A binder for this site on UPF0215 protein A4E37_02273, from Methanomicrobiales, faces a mixed chemical problem. Aromatic and aliphatic side chains lie among arginines, acidic residues and loop backbone, so covering the greasy parts can also strip water from polar groups.

Target sequence: MHIAKKGLRVLGIAESFSSREYSILAGVVMRKDLRIDGVALSRITVGGTDATEGVLAIYRSLRRRDINVIFVSGCVIAWFNILDPASVFRETGVPVIVVTYEGSEGLAPDICRHFPGDAARLACYESLGERIPCTLPTGFTVYIRPFGLSPEAAFRLCQDFAMDGRIPEPLRVARLVARSVMRIS

The starting design is a helical minibinder of 64 residues: EEQTREEFEEFIEGYGNAESFALQQQFESVEELREMAELFRELGDDWMAKFYEFLAERMEEAEQ

Predicted complex (target, then binder):
């Protein structure tokens, strides 16, 4: 993968907590020059286990073969609904970068308390691996988990897509799209 | 009511705390949270409206 190409396209995916029952996922296809040329939506279950399927649904509905990297904003979303980014990489062949915005404590005790006996959910959470700090040109630090690409490549892509503040642009736009859906629901 | 606020306290544990929720959902101010509460009120979703008011209160407390 040539991350320096001007023709590089990323898919940015973000979640908006939209009701007690569902969160909206939005995906935005963005070129390295920040032009947007694709949008898709899906819905995932609050407290459910369908986050991975929700991301895959967005990817598949776009029907694109020119997406080089998938950014996802968080992997514990929609209230303990845990994305498996390795599975997304395996199913699509497209590298995945999970971005989170703080170095918070782990959630394993909370998972055990809210979902006693749910070994599969806990195992999914514990399989996510370590986060790597990434200082953006804006001076903010974000935390990334790369899947299917080197940490160095993931770091550079985060920097290339950071325009202002803490949030890489494809993720910022994706969340605005997800949030806007509530007005027409 | 007390039962609803206790439910909100338990719900934000999925995000750690109110500040972490706001950061992940990309809310930059207490005013944005209150705007969301009003939106959900207009949509007729009382639980969500009250949840965003609860978040706004927590964020104001944190700004002290």
């Amino acid at each position: 993968m040539h991350i320096a190409k001007k023709g590089l396209r990323v898919l940015g995916i973000a979640e908006s907590f939209s009701s007690r029952e569902y969160s909206i996922l939005a995906g935005v296809v963005m070129r390295k020059d920040l032009r947007i040329d694709g949008v898709a939506l899906s819905r995932i279950t609050v407290g459910g286990t369908d986050a991975t399927e929700g991301v895959l649904a967005i990817y598949r509905s776009l029907r694109r073969r020119d997406i080089n990297v998938i950014f996802v904003s968080g992997c514990v979303i929609a209230w303990f609904n845990i994305l498996d980014p390795a599975s997304v990489f395996r199913e699509t062949g497209v590298p995945v970068i999970v971005v989170t915005y703080e170095g918070s404590e782990g959630l394993a005790p909370d998972i055990c308390r809210h979902f006693p006996g749910d070994a599969a959910r806990l195992a999914c959470y514990e399989s996510l691996g370590e986060r790597i700090p990434c200082t953006l040109p804006t001076g903010f630090t974000v935390y990334i988990r790369p899947f299917g690409l080197s940490p160095e490549a993931a770091f550079r892509l985060c920097q290339d897509f950071a325009m202002d503040g803490r949030i890489p642009e494809p993720l910022r736009v994706a969340r605005l799209v997800a949030r806007s859906v509530m007005r027409i629901s | 009511e007390e039962q609803t606020r206790e439910e909100f306290e338990e719900f934000i544990e999925g995000y750690g705390n109110a500040e972490s929720f706001a950061l992940q959902q990309q809310f930059e101010s207490v005013e944005e949270l209150r705007e969301m509460a009003e939106l959900f009120r207009e949509l007729g979703d009382d639980w969500m409206a009250k949840f965003y008011e609860f978040l706004a209160e927590r964020m104001e407390e944190a700004e002290q």

All structures and effects on binding described here are computed predictions, not measurements. Each variant is compared with the template, the best design so far, and mutations are always in the binder.

Problem: Is the Q3E/M36Q variant predicted to strengthen or weaken binding to the target?

Solution: Neither; predicted binding stays about the same, and the template is kept. Position 3, in helix 1, makes no lasting target contact with either side chain. In helix 3, M36 rests against target R179 and M182, while glutamine keeps only R179. Binder L39 now reaches M182, which may compensate.

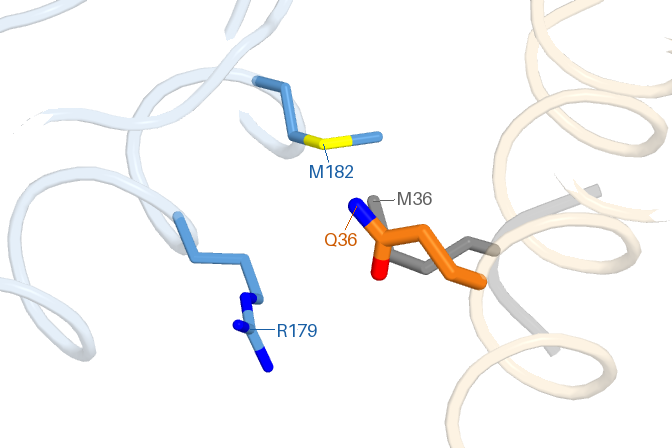
M36Q beside target R179 and M182, with the old side chain gray, the new one orange and target residues blue. These views use one predicted model apiece and draw its polar contacts as dashes; the text counts only contacts that most of the models share.

Problem: For F21Y/F40Q, indicate the direction of any predicted change in binding.

Solution: Downward: predicted binding deteriorates, so neither mutation is kept. F21 in helix 2 lies against target F17, which tyrosine only grazes. F40 in helix 3 covers target S18 and M182, and glutamine trades that for a hydrogen bond to the S18 backbone. Lost nonpolar contact at either position could be responsible.

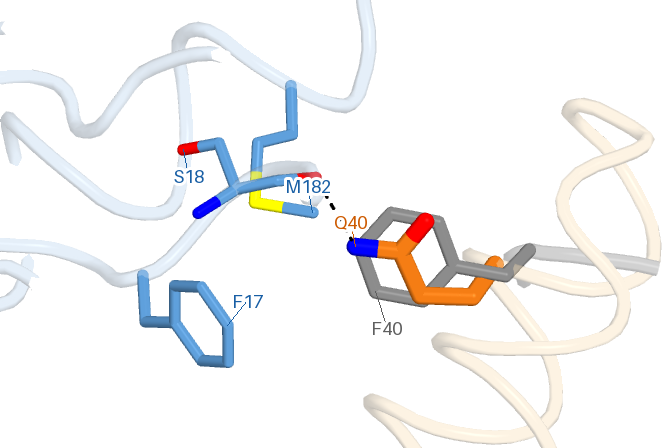
F40Q with target F17, S18 and M182.

Problem: What's the binding verdict on E19R/L39E?

Solution: Favorable: stronger predicted binding, and this variant becomes the template. In helix 2, E19 has no steady partner, whereas arginine forms a salt bridge with target E102, despite nearby target R166. In helix 3, L39 leans on target R183, while glutamate pairs with target R179 and binder E42 takes up R183. Better charge matching probably helps, though neither mutation is tested alone.

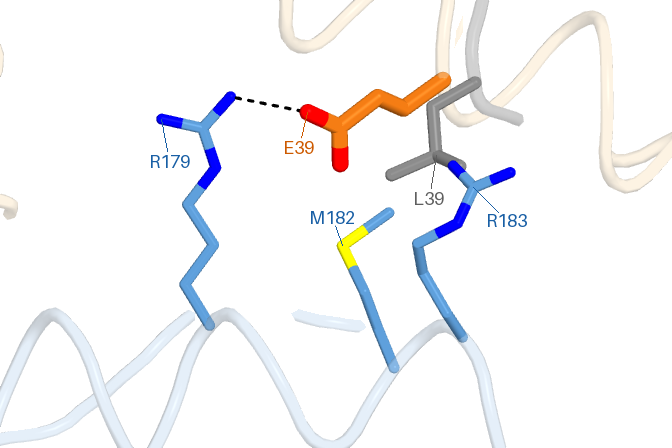
L39E with target R179, M182 and R183.

Problem: Does E32I/F40Q help or hurt?

Solution: It hurts predicted binding badly, and the template stands. Both positions are in helix 3. E32 sits at the fringe of target R175 and R179, and isoleucine removes its complementary charge while only brushing R179. Q40 keeps the phenylalanine's contact with target M182 but not S18. Binder E39 also loses its bridge to R179, and binder Q24 its hydrogen bonding to target S73, suggesting a wider disturbance.

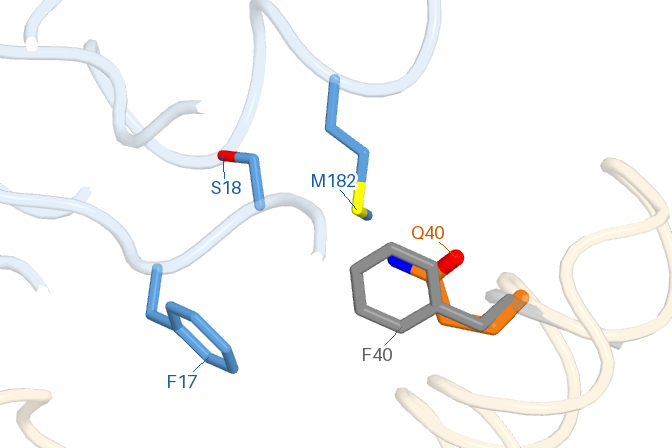
F40Q near target F17, S18 and M182.

Problem: Is the effect of G14F/Q24R on affinity positive, negative, or null?

Solution: Strongly negative in the prediction, so both are dropped. G14 in helix 1 scarcely meets target V76, W79, F80 and L107, and phenylalanine presses against them all. In helix 2, arginine forfeits Q24's hydrogen bonds to target S73 and its contact with target Y101. Binder E10 and F11 lose contacts too, so the added bulk may displace helix 1.

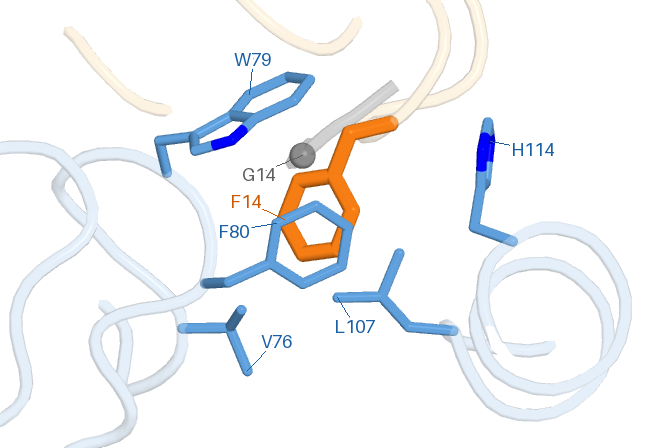
G14F with target V76, W79, F80, L107 and H114.

Problem: If R19E/Q26D were made, would binding to the target suffer?

Solution: No, it is predicted to hold steady, and the template is unchanged. Reverting position 19 removes the bridge to target E102. In the loop after helix 2, the shorter aspartate keeps Q26's contact with target I167 but loses those with target R175 and the L171 backbone. Binder Q25 and F27 gain contacts with target R179. The result hints that R19 is dispensable, unless these other changes mask its loss.

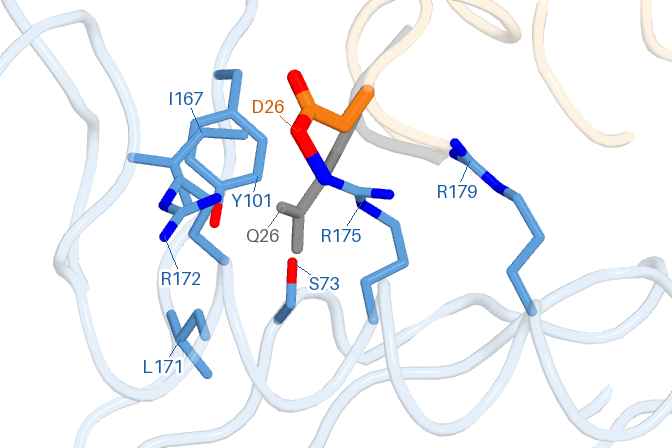
Q26D with target I167, L171, R175 and R179.

Problem: Is E13M/E39D predicted to strengthen or weaken binding?

Solution: Predicted to weaken it, so both glutamates stay. E13 in helix 1 forms a salt bridge with target R113 and a hydrogen bond with target H114. Methionine gives up both, although it removes a like charge near target D110. The shorter D39 pairs with target R183 instead of R179. Either change could account for the decline.

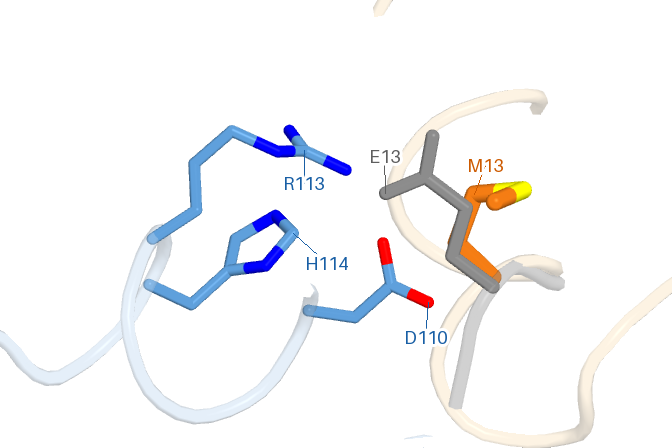
E13M with target D110, R113 and H114.

Problem: For E1D/E10M, in which direction, if any, does binding move?

Solution: Upward: predicted binding improves, making this the new template. Position 1, at the binder's tip, has no steady target contact before or after. In helix 1, position 10 keeps its backbone hydrogen bond to target W79, but methionine lies against that tryptophan, where glutamate lay against target H114. A flexible nonpolar chain suits an indole ring, so E10M is the likelier contributor, though it is not isolated.

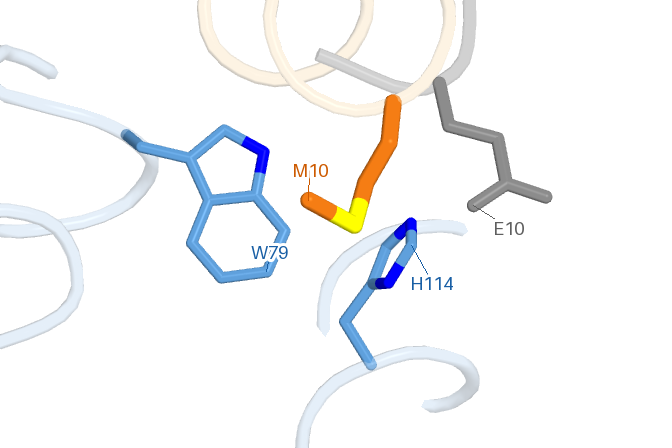
E10M with target W79 and H114.

Problem: What's the binding verdict on F27L/M48F?

Solution: Indifferent: no real change is predicted, and the template remains. Loop position 27 only skims target R175 and R179 either way. In helix 4, phenylalanine retains M48's contacts with target F17, S18 and S19 and adds R20. Binder F51 loses target F17 and binder F11 loses target V46, so gains and losses may cancel.

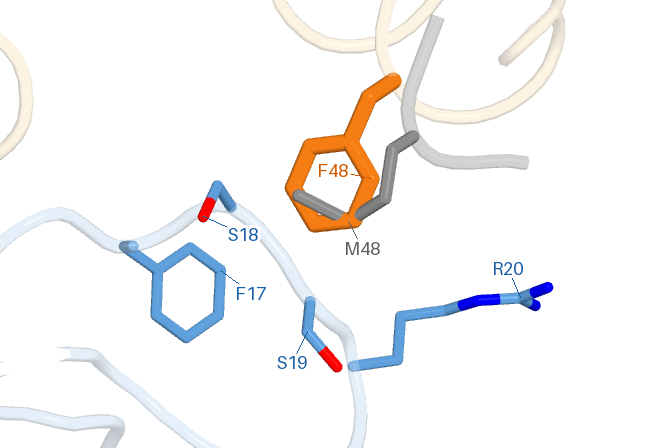
M48F with target F17, S18, S19 and R20.

Problem: Does Y15R/L43R help or hurt?

Solution: It hurts predicted binding and is set aside. In helix 1, R15 turns the tyrosine's hydrogen bond with target E15 into a salt bridge and still touches target I77, but loses the bond to the target's A78 backbone. In helix 3, R43 gives up the leucine's contact with target M182. It hydrogen-bonds to the backbone of target R183 while bringing like charges together, which may outweigh the gains.

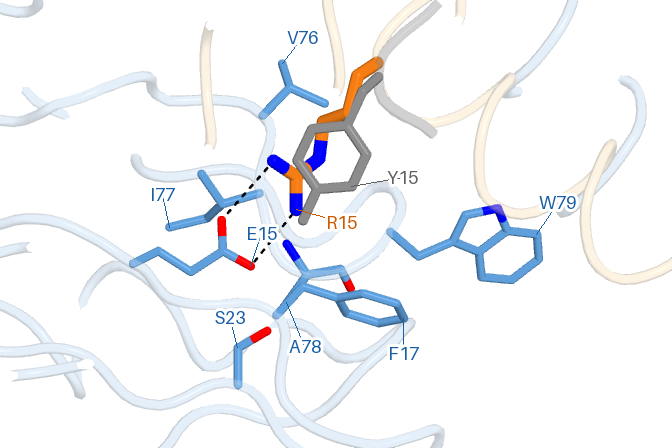
Y15R with target E15, I77, A78 and W79.

Problem: Is the effect of S20H/Q26E on affinity positive, negative, or null?

Solution: Negative, as computed, so the template holds. In helix 2, histidine hydrogen-bonds to target E102, which serine hardly reaches. E26 exchanges the glutamine's bond to the target's L171 backbone for a salt bridge with target R175 and contacts with R172 and R179. These local gains do not explain the decline. Losses elsewhere might, including binder Q24's bond to target S73 and binder E39's bridge to R179.

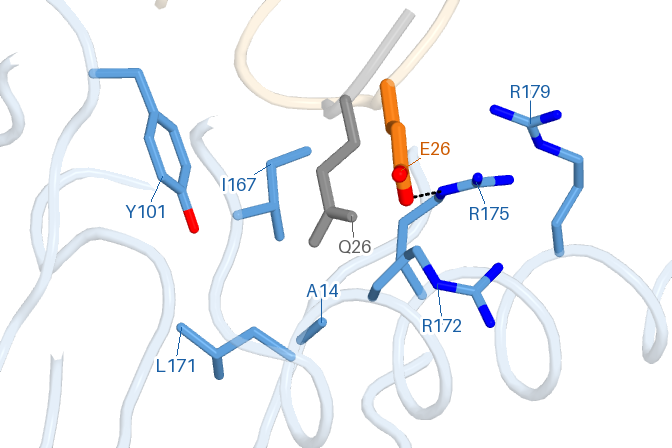
Q26E with target I167, L171, R172, R175 and R179.

Problem: If E13W/E39Y were made, would binding suffer?

Solution: Yes, predicted binding would suffer greatly, and neither is adopted. Tryptophan sits loosely by target R113 and H114, without E13's salt bridge or hydrogen bond. Tyrosine rests on target R183 but cannot replace E39's bridges to R179 and R183, and binder L43 loses its hold on target M182 and R183. Aromatic bulk appears a poor substitute for charge at one or both positions.

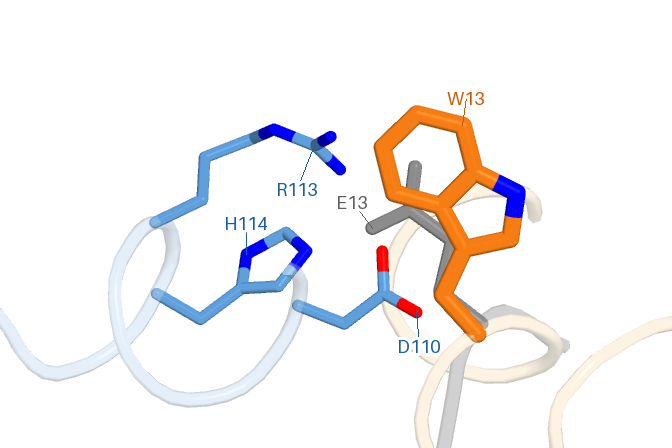
E13W with target D110, R113 and H114.

Problem: Is Q26R/Y52N predicted to strengthen or weaken binding?

Solution: Predicted to weaken it sharply, leaving the template in place. R26 loses the glutamine's bond to the target's L171 backbone and puts positive charge beside target R172. In helix 4, Y52 hydrogen-bonds to the backbone of target F17, while the shorter asparagine finds no steady partner. Repulsion and lost reach may both contribute.

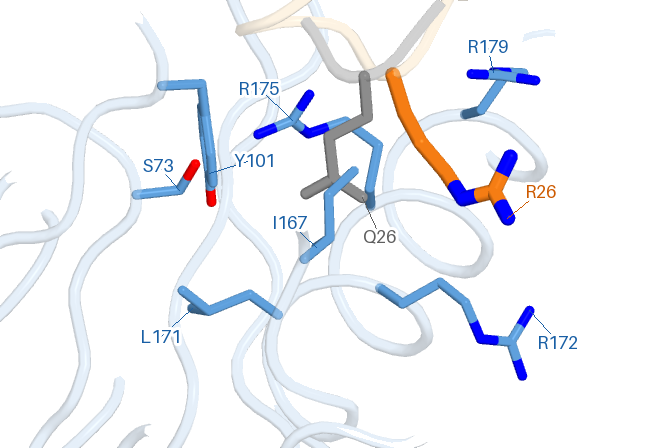
Q26R with target I167, L171, R172 and R175.

Problem: For Q24N/M48Y, indicate the direction of any change in binding.

Solution: Steeply downward in the prediction, so the variant is discarded. Asparagine, one methylene shorter, misses Q24's hydrogen bond to the target's S73 backbone. Y48 keeps the methionine's contacts with target F17, S18 and S19 and adds a bond to the S19 backbone. Since phenylalanine appears tolerated at 48, suspicion falls on Q24N, although the added hydroxyl cannot be cleared.

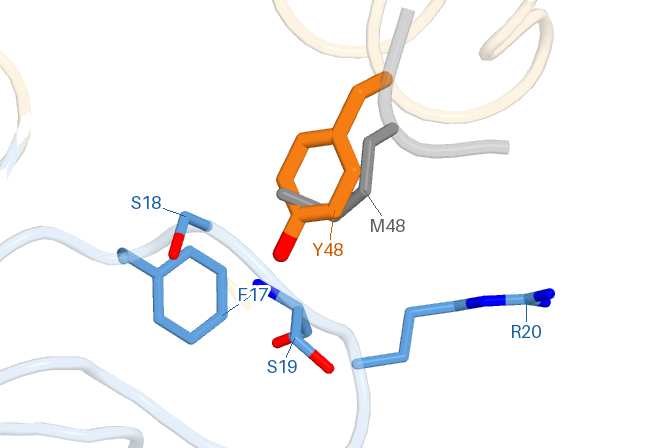
M48Y with target F17, S18, S19 and R20.

Problem: What's the binding verdict on G14S/Y52F?

Solution: Unfavorable: weaker predicted binding, and no change of template. Serine meets target W79 and F80 more closely than glycine does, but brings a polar group to an aromatic patch. F52 lacks the tyrosine hydroxyl and loses the bond to the target's F17 backbone. Crowding at 14 and the missing bond at 52 are both plausible causes.

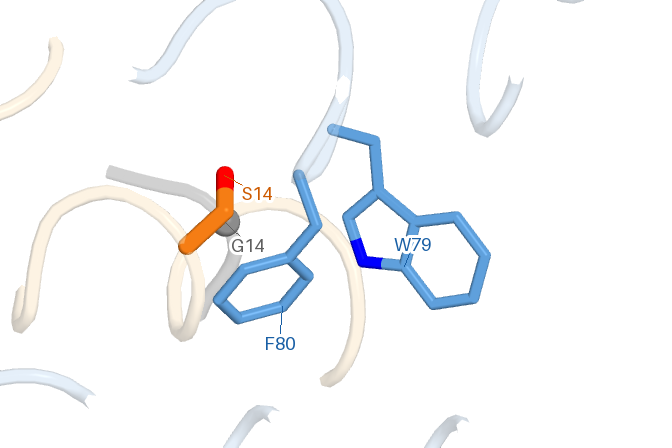
G14S with target W79 and F80.

Problem: Does Q25V/F40Q help or hurt?

Solution: It hurts predicted binding severely and is not carried forward. Q25 in helix 2 hydrogen-bonds to target E15 and the F17 backbone, whereas valine touches both residues without bonding. Q40 loses the phenylalanine's contact with target S18 and hardly meets target M182. Every variant containing F40Q fares worse, which suggests that the ring matters, though another mutation always accompanies it.

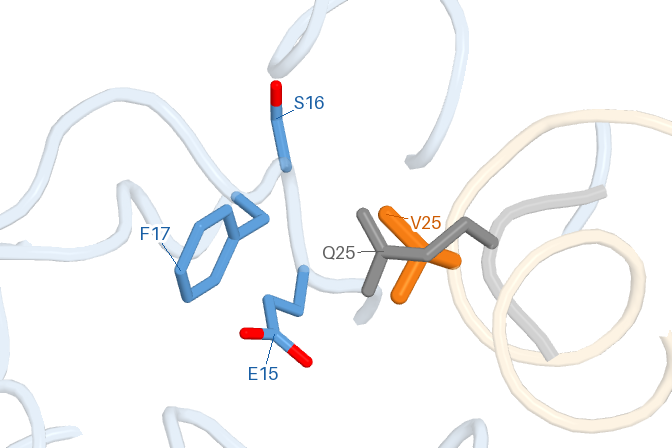
Q25V with target E15, S16 and F17.

The best design carries E1D/E10M/E19R/L39E. It is predicted to bind far better than the start, and its interface is modelled with confidence.

Final sequence: DEQTREEFEMFIEGYGNARSFALQQQFESVEELREMAEEFRELGDDWMAKFYEFLAERMEEAEQ

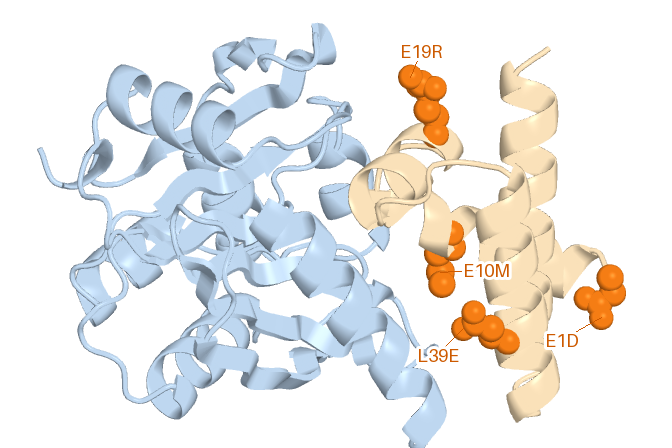
The final complex, with the target pale blue, the binder pale orange and side chains that differ from the start as orange spheres.

The predictions favor a binder that covers this target's greasy patches with nonpolar side chains. Binder M10 and F11 meet target W79, binder F11, F21, M48 and F51 surround target F17, and binder M36, F40 and L43 cover target M182. They also favor polar groups long enough to reach the target's backbone, as supplied by binder Y15, Q24, Q25 and Y52. Glutamates suit the basic patches, with binder E13 facing target R113 and H114, and binder E39 and E42 facing the stretch that bears target R179 and R183.

Binder positions 3, 19, 27 and 36 appear more forgiving. Because the mutations come in pairs, the warnings are inferences, but the predictions favor keeping glycine at 14 and phenylalanine at 40, and avoiding arginine at 26 and 43, beside the target's own arginines. They also argue against trading an established hydrogen bond or salt bridge merely for more bulk.